Interviewer: The target is the bacterial LexA repressor: MKSANLTPKQKKIFDFITSFYDKEGYAPSLAEIANKFKKSTTTIYQYVETLKEKGVLTKEDNTWRGISLSSGKSNIFLLGYIAAGEPIEAISNPESVDAPTSMLSGGGLHYALKVKGNSMVDEGIYDGDTVIIHRQETATNGQKVVALINGNEATLKKIYKEKSGFRLQPANSSIKPMFVKQLELRGAVVGIIRKDI

The starting nanobody, numbered sequentially along its chain, is: QVQLQESGGGLVQPGGSLRLSCAASGDTSSIIEIGWYRQSPGKQRELVATIWFPGATDHVYSVKGRFTISRENAKNAWYLQMNSLKPEDTGVYYCHAWFRSWTTSWGQGTQVTVSS

Co-folded model of the target and the binder:
């Protein structure tokens, strides 16, 4: 029997999903499961994936309600680590980030990056900072953006459109701007969360 | 390399429905997000809906409640169900993939025209 291969904790989560489905006619969201078991949504995601691997949930059972978290959790994932001049390092199991709703731009889509190392200190951005980024394909002059240059190298600077390319302006006025002919925008910075203590 | 192919566009009357499809070929295991963009006449391309790992969806305000993004895992295909279509929904609709490498890929676009 499929349930015979479950650990006690896996069985509790599976039983909750099943009971919720039987009662409501649809599957619980990750947030509803997380609240029930006092776990993070990332932790619950791992349990759900394990239940799928064990065959007690099918791929068709992926039709659960969209994740509905408190403000800043359901639609903001920590997707990677950023250091200037390096490729962004992807996170294999993204987790949600708590961010104040006042930081989020006008109902737009957002994601997060964690700063790795000290390559961005001249932007006032330090190791371990979480940068909140509004997903957008265009930017206005003077916006601070995350962009890829030279094919895959991350940069986080104010952007200015110029005659034949872009000027990437450091926050430190004693540092020369960078000029590039092309770049790929990955969004505009709307805030920084720093957890010093 | 992943290639994206849109289909399902066409002419439809106001209040009608269309279902757009985005089929992905190649190694789709690296895709972390599929988004639908539209480019209305005389406007810039804008994101209208997205589906993120682990299946979370989001929609911009103007299409919320009318459009639904979804995925069919067995076919490596993503869909945009568009209901209650309005003339202002007219435009070219693009499928867009975001990869773990932080690179992206675009489909070729499919025309949606809403007129009486």
């Amino acid at each position: 029997m499929k349930s015979a291969n479950l650990t006690p904790k896996q069985k509790k989560i599976f039983d909750f999903i099943t009971s919720f489905y039987d009662k409501e006619g649809y599957a619980p969201s990750l947030a509803e499961i997380a609240n029930k078991f006092k776990k993070s949504t990332t932790t619950i995601y791992q349990y759900v994936e394990t239940l799928k691997e064990k065959g007690v949930l099918t791929k068709e059972d992926n039709t659960w309600r969209g994740i509905s978290l408190s403000s800043g959790k359901s639609n903001i994932f920590l997707l990677g680590y950023i250091a200037a001049g390096e490729p962004i390092e992807a996170i294999s199991n993204p987790e949600s980030v708590d961010a104040p709703t006042s930081m989020l731009s006008g109902g737009g889509l957002h994601y997060a990056l964690k700063v790795k190392g000290n390559s961005m200190v001249d932007e006032g951005i330090y190791d371990g900072d979480t940068v909140i980024i509004h997903r957008q394909e265009t930017a206005t002059n003077g916006q601070k953006v995350v962009a890829l240059i030279n094919g895959n190298e991350a940069t986080l600077k104010k952007i200015y459109k110029e005659k034949s390319g872009f000027r990437l302006q450091p926050a430190n006025s004693s540092i020369k701007p960078m000029f590039v002919k092309q770049l790929e925008l990955r969004g505009a910075v709307v805030g920084i969360i720093r957890k010093d203590i | 390399q992943v290639q994206l192919q849109e289909s399902g566009g066409g002419l439809v009357q106001p209040g009608g429905s269309l279902r757009l499809s985005c089929a992905a070929s190649g190694d789709t295991s690296s895709i972390i997000e599929i988004g639908w963009y539209r480019q209305s006449p005389g406007k810039q391309r804008e994101l209208v809906a997205t589906i993120w790992f682990p299946g979370a969806t989001d929609h911009v305000y103007s299409v919320k409640g009318r459009f639904t993004i979804s995925r069919e895992n067995a076919k490596n295909a993503w869909y945009l169900q568009m209901n209650s279509l309005k003339p202002e929904d007219t435009g070219v609709y693009y499928c867009h993939a975001w990869f773990r490498s932080w690179t992206t890929s675009w489909g070729q676009g499919t025309q949606v025209t809403v007129s009486s």

Designer: All structures and outcomes here are computed predictions, not measurements.

Interviewer: What does E33K do in the nanobody's CDR1?

Designer: Predicted affinity is much lower. E33 forms a salt bridge with the target's R135, while the lysine design has no reliable pose. Putting a positive charge beside that arginine probably turns attraction into repulsion.

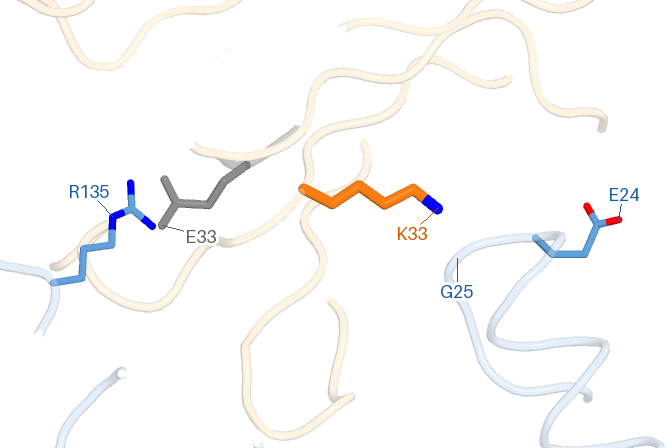
E33K near the target's E24, G25 and R135, with the old side chain gray, the new one orange and target residues blue. Only one of the repeated predictions is pictured each time, with dashes for its possible hydrogen bonds; a bond that most other predictions lack is treated as absent in the text.

Interviewer: What about T50F/T57M/W102D, across CDR2 and CDR3?

Designer: The combination is predicted to be very harmful, and its placement is uncertain. The threonines only graze the target, but W102 packs against its L79, I88, Y111, L113 and R186. Aspartate seems ill suited to that largely hydrophobic patch, though the three edits cannot be separated.

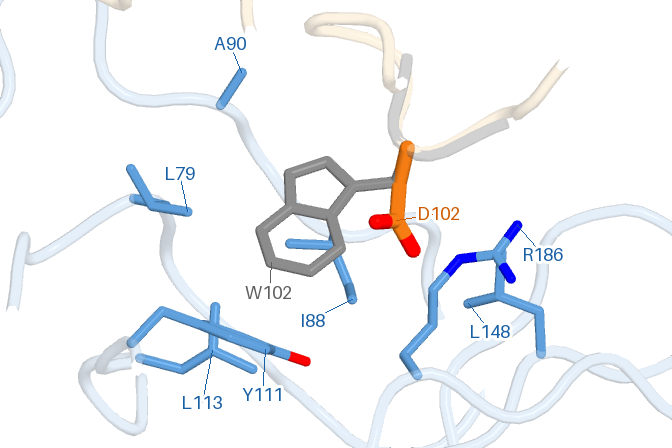
W102D amid the target's L79, I88, Y111, L113 and R186.

Interviewer: And T103I, in CDR3?

Designer: It is predicted to be neutral. Threonine brushes the target's R186, and isoleucine, in a shifted pose, brushes G151 and N152. Binder D58 loses its packing on target N75. Neither side chain at 103 makes much contact, which may explain the indifference.

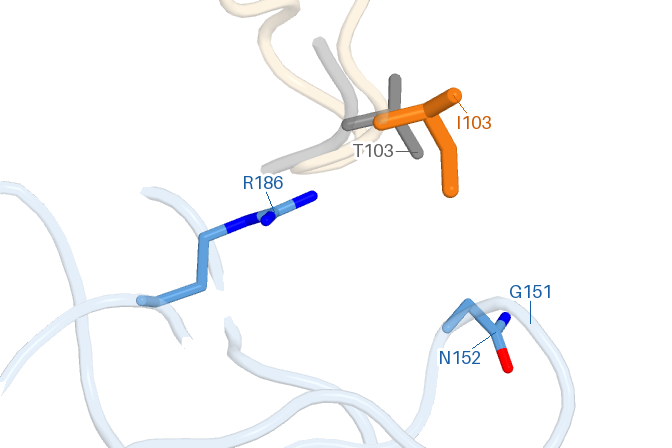
T103I beside the target's G151, N152 and R186.

Interviewer: How does R100I fare in the same loop?

Designer: It comes out behind in the prediction, without a dependable pose. R100 has only marginal contact with the target's A90 and S92, so the contacts do not explain the loss.

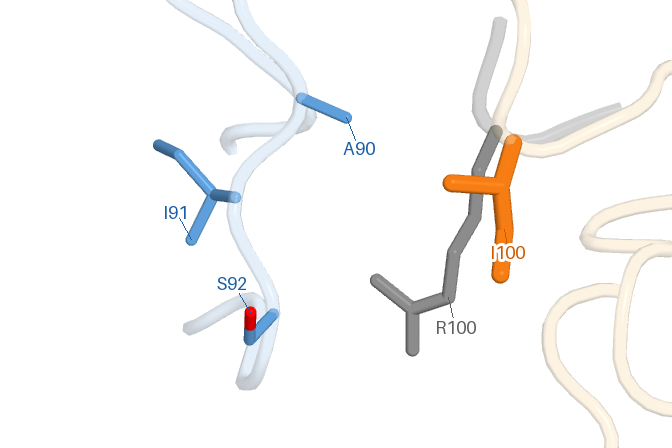
R100I near the target's A90, I91 and S92.

Interviewer: What happens with P54F/A56I/R100N?

Designer: Together they are predicted to be deleterious, and no clear pose emerges. In CDR2, P54 skims the target's F77 and A56 packs against it. Larger side chains might crowd that spot, but losing R100 could also contribute.

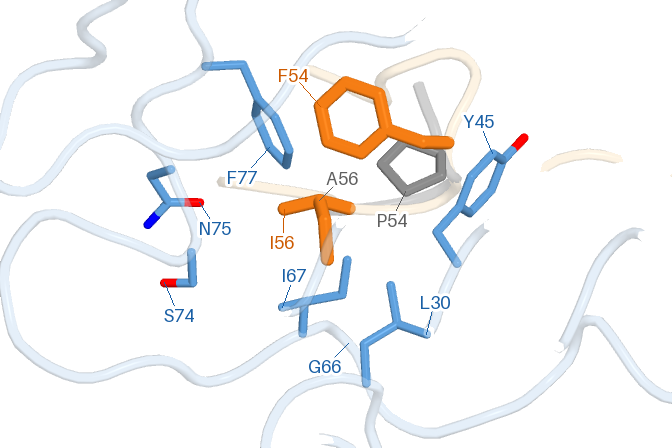
P54F/A56I with the target's S74, N75 and F77.

Interviewer: What about P54G?

Designer: It is predicted to be helpful and becomes the best design so far. The pose shifts, moving position 54 from the edge of the target's F77 to light contact with S92 and N93. Binder W52 gains a hydrogen bond to the backbone of target I91 and packs on P94, while binder F53 packs on I91. The binder's Y37 loses its hydrogen bond to R135, and D58 leaves N75. Glycine's flexibility may let the neighboring aromatic rings settle against this target loop.

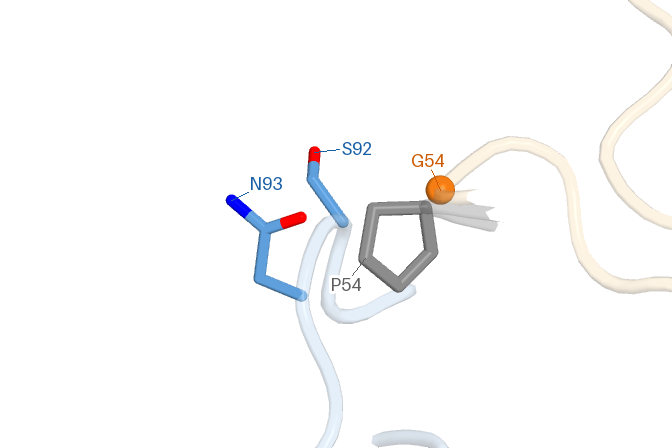
P54G beside the target's S92 and N93.

Interviewer: With G54 in place, what does E33L do?

Designer: It is predicted to be harmless, with no gain, so E33 stays. Leucine packs against the target's R135 in place of the salt bridge. As the pose shifts, binder T50 hydrogen-bonds to R135 and packs on L109, perhaps compensating. Binder W52 trades the target's I91 and P94 for F77, and F53 loses I91.

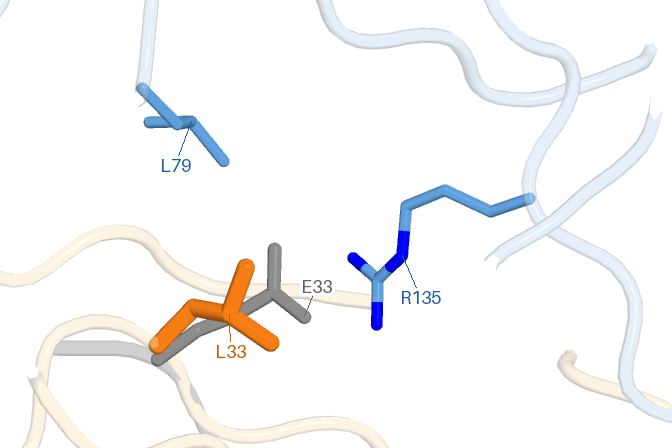
E33L with the target's L79 and R135.

Interviewer: And E33M?

Designer: That is predicted to destabilize the complex greatly. Methionine also replaces the salt bridge with packing on the target's R135, and binder W52 and F53 again lose their contacts with I91 as W52 moves onto F77. This time binder T50 gains nothing. That may separate methionine from leucine, although the contacts alone cannot settle it.

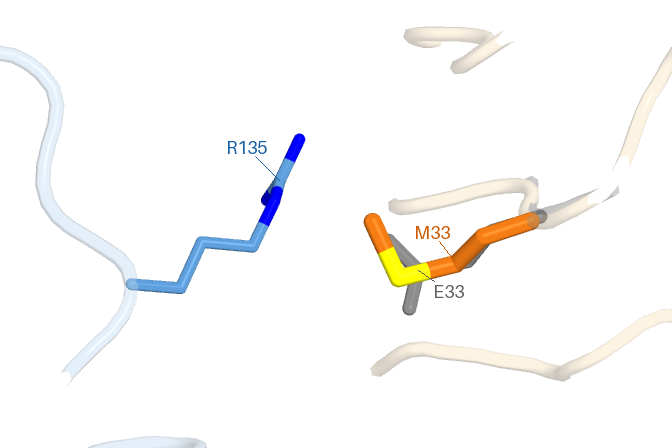
E33M beside the target's R135.

Interviewer: What does T104S do in CDR3?

Designer: Predicted affinity is much higher, making this the best design so far. Threonine hardly reaches the target's E184 and R186, whereas serine hydrogen-bonds to R186 and, through its own backbone, to E184. Binder W102 stops packing on R186 but gains a hydrogen bond to the backbone of target I88, and both binder W52 and W102 now pack on A90. Removing a methyl group while keeping the hydroxyl plausibly lets CDR3 sit closer to the target's strand.

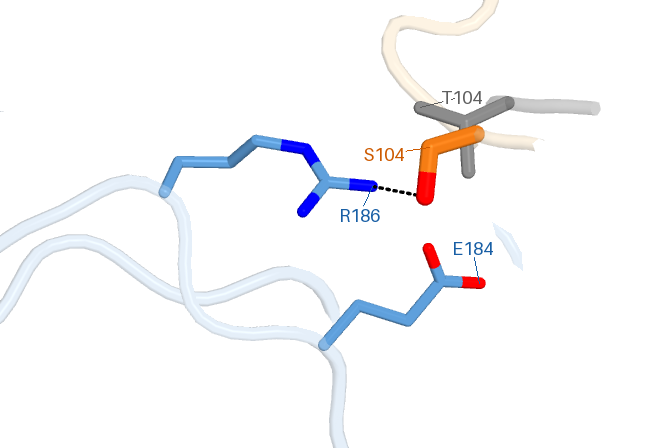
T104S with the target's E184 and R186.

Interviewer: Building on that, what about F99L/S101G/W102F?

Designer: The set is predicted to be beneficial and is carried forward as the best design so far. Position 99 has no consistent contact either way, and 101 stays peripheral. F102 keeps the packing on the target's L79, I88, A90 and L113 and the backbone hydrogen bond to R186, while giving up Y111 and the hydrogen bond to I88. Binder T103 now packs on N152, and framework R45 forms a salt bridge with target E137 as Y37 loses its hydrogen bond there. Smaller side chains may ease the loop's fit, but no single edit can take the credit.

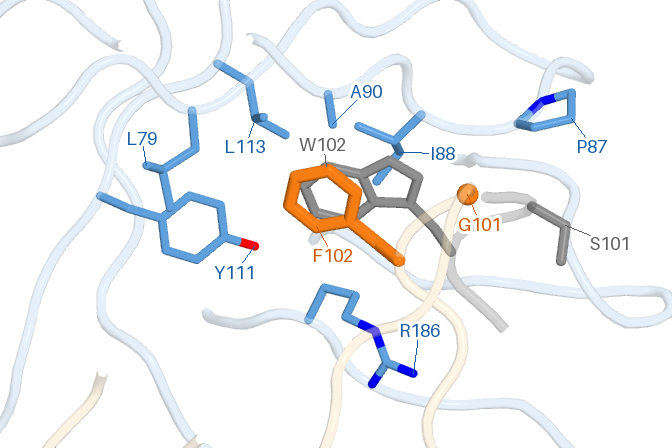
W102F/S101G among the target's L79, P87, I88, A90, L113 and R186.

Interviewer: How does F102P compare?

Designer: It is predicted to be harmful. The pose shifts, and proline rests on the target's G151, away from the hydrophobic patch. The backbone hydrogen bond to R186 disappears, consistent with proline lacking an amide hydrogen. Binder S104 swaps its hydrogen bond to R186 for one to E184, while W98 loses R135 and T103 loses N152. An aromatic ring probably anchors this loop.

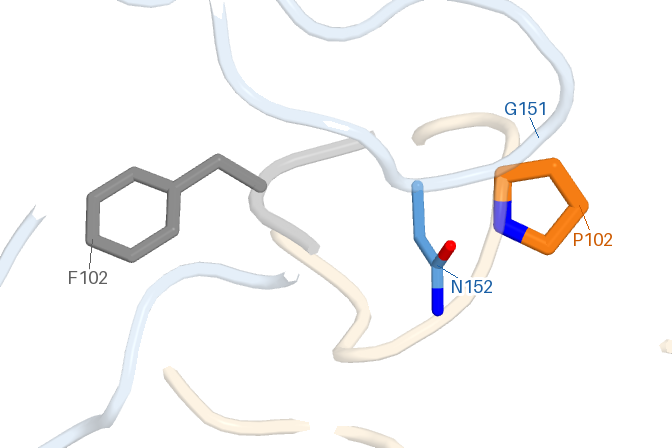
F102P near the target's G151 and N152.

Interviewer: Back in CDR2, what about G54D?

Designer: It comes out far behind in the prediction. Glycine lies lightly against the target's S92 and N93, but aspartate packs on F77 in a different pose. Adding a side chain may disfavor the loop shape that glycine allows.

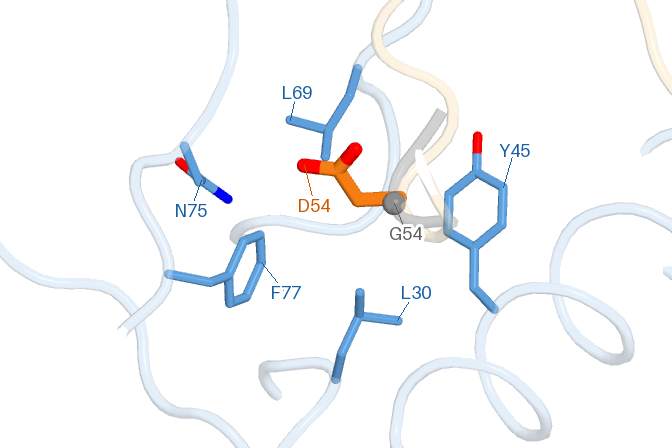
G54D with the target's N75 and F77.

Interviewer: And G54D/D58E/F102W?

Designer: Predicted affinity is far lower, again with a different pose and D54 on the target's F77. E58 keeps target L109, adding a hydrogen bond to its backbone and packing on G108. W102 gains packing on Y111 and R186 but lacks A90 and the backbone hydrogen bond to R186. G54D causes a large predicted loss alone, so the other two edits are hard to judge.

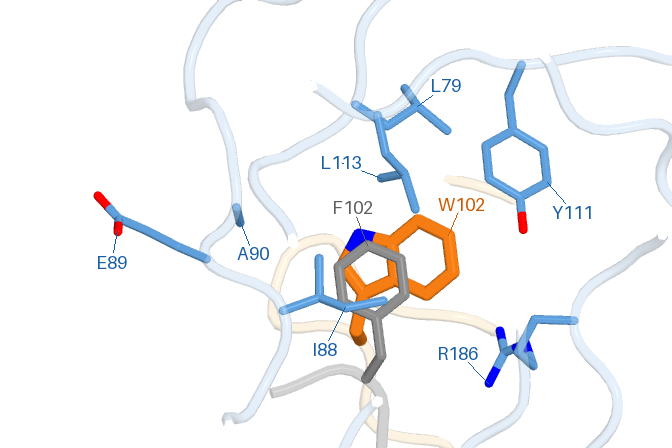
F102W among the target's L79, I88, Y111, L113 and R186.

Interviewer: What does D58Y do by itself?

Designer: It is predicted to be strongly deleterious. Tyrosine keeps aspartate's packing on the target's L109 and adds N75, but framework L47 loses target R135 and framework V60 loses L109. The ring may gain its contact at its neighbors' expense.

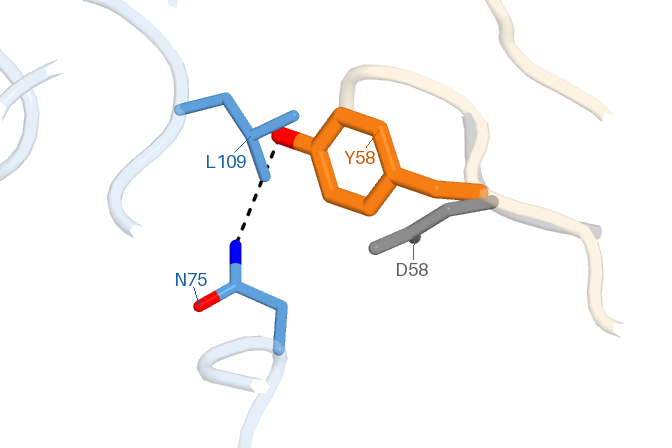
D58Y beside the target's N75 and L109.

Interviewer: What about G54R?

Designer: The edit is predicted to destabilize the complex substantially. Arginine leaves the target's S92 and N93 for F77, and the pose shifts. Despite some new contacts, binder I32 loses A90, L47 loses L109, and R45 loses its salt bridge with E137. Since both charges fare poorly here, glycine's size or flexibility is probably what matters.

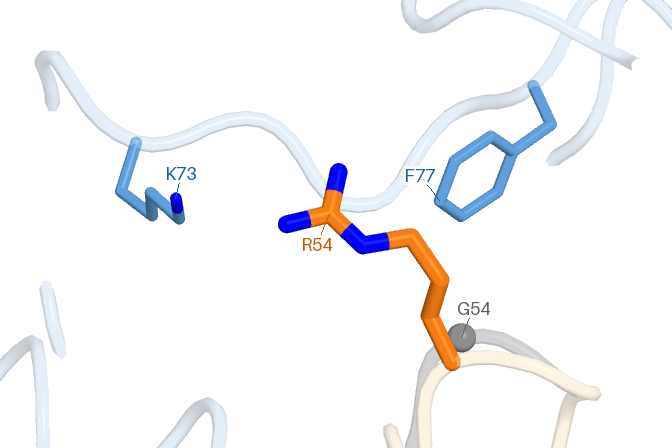
G54R near the target's K73 and F77.

Interviewer: And D58T?

Designer: It comes out behind in the prediction. Threonine packs on the target's F77 instead of L109, and binder V60 and S62 pick up contacts with target D22. Both tyrosine and threonine remove a negative charge, but D58 shows no salt bridge, so the reason for preferring it remains unclear.

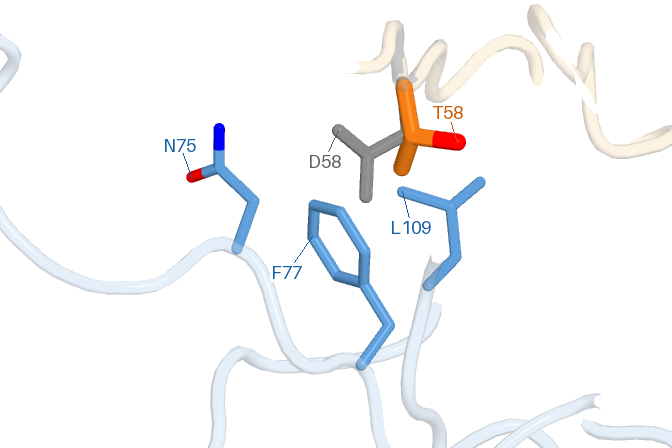
D58T with the target's N75, F77 and L109.

Interviewer: How does G54D/D58Y/F102W fare?

Designer: It is predicted to be very harmful. In a different pose, D54 sits on the target's F77 and Y58 spreads across G107, G108 and L109. W102 trades A90 for Y111 and R186 packing and retains the backbone hydrogen bond. G54D and D58Y each bring large predicted losses alone, so this says little about tryptophan.

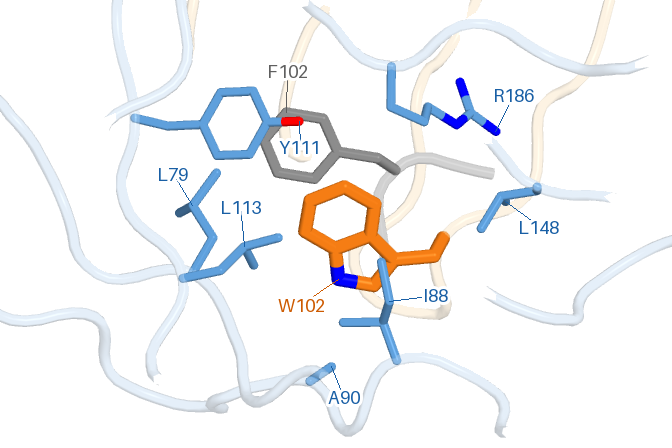
F102W amid the target's L79, I88, Y111, L113 and R186.

Interviewer: Which design is best overall?

Designer: The one carrying P54G/F99L/S101G/W102F/T104S, which has a confidently modelled interface and much higher predicted affinity than the start: QVQLQESGGGLVQPGGSLRLSCAASGDTSSIIEIGWYRQSPGKQRELVATIWFGGATDHVYSVKGRFTISRENAKNAWYLQMNSLKPEDTGVYYCHAWLRGFTSSWGQGTQVTVSS

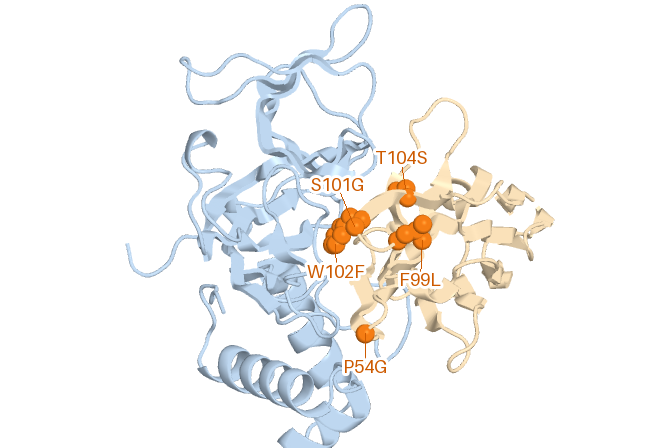
The final complex, with the target pale blue, the binder pale orange and side chains that differ from the start as orange spheres.

Interviewer: What does this target want from a binder?

Designer: The predictions favor an aromatic ring at binder position 102, against the target's L79, I88, A90 and L113, with a backbone hydrogen bond to R186. Serine at 104 adds a hydrogen bond to that arginine, and binder W98 packs on Y111, R135 and R186.

In CDR2, they favor glycine at 54, with aromatic W52 and F53 against the target's loop from A90 to P94, and aspartate at 58 beside L109. Binder E33 and R45 supply opposite charges for the target's R135 and E137, although leucine is tolerated at 33.

The predictions argue against lysine or methionine at 33, isoleucine at 100, proline at 102, either charge at 54, and tyrosine or threonine at 58. Extra bulk brings no gain in these designs, while every modelled improvement comes with smaller side chains.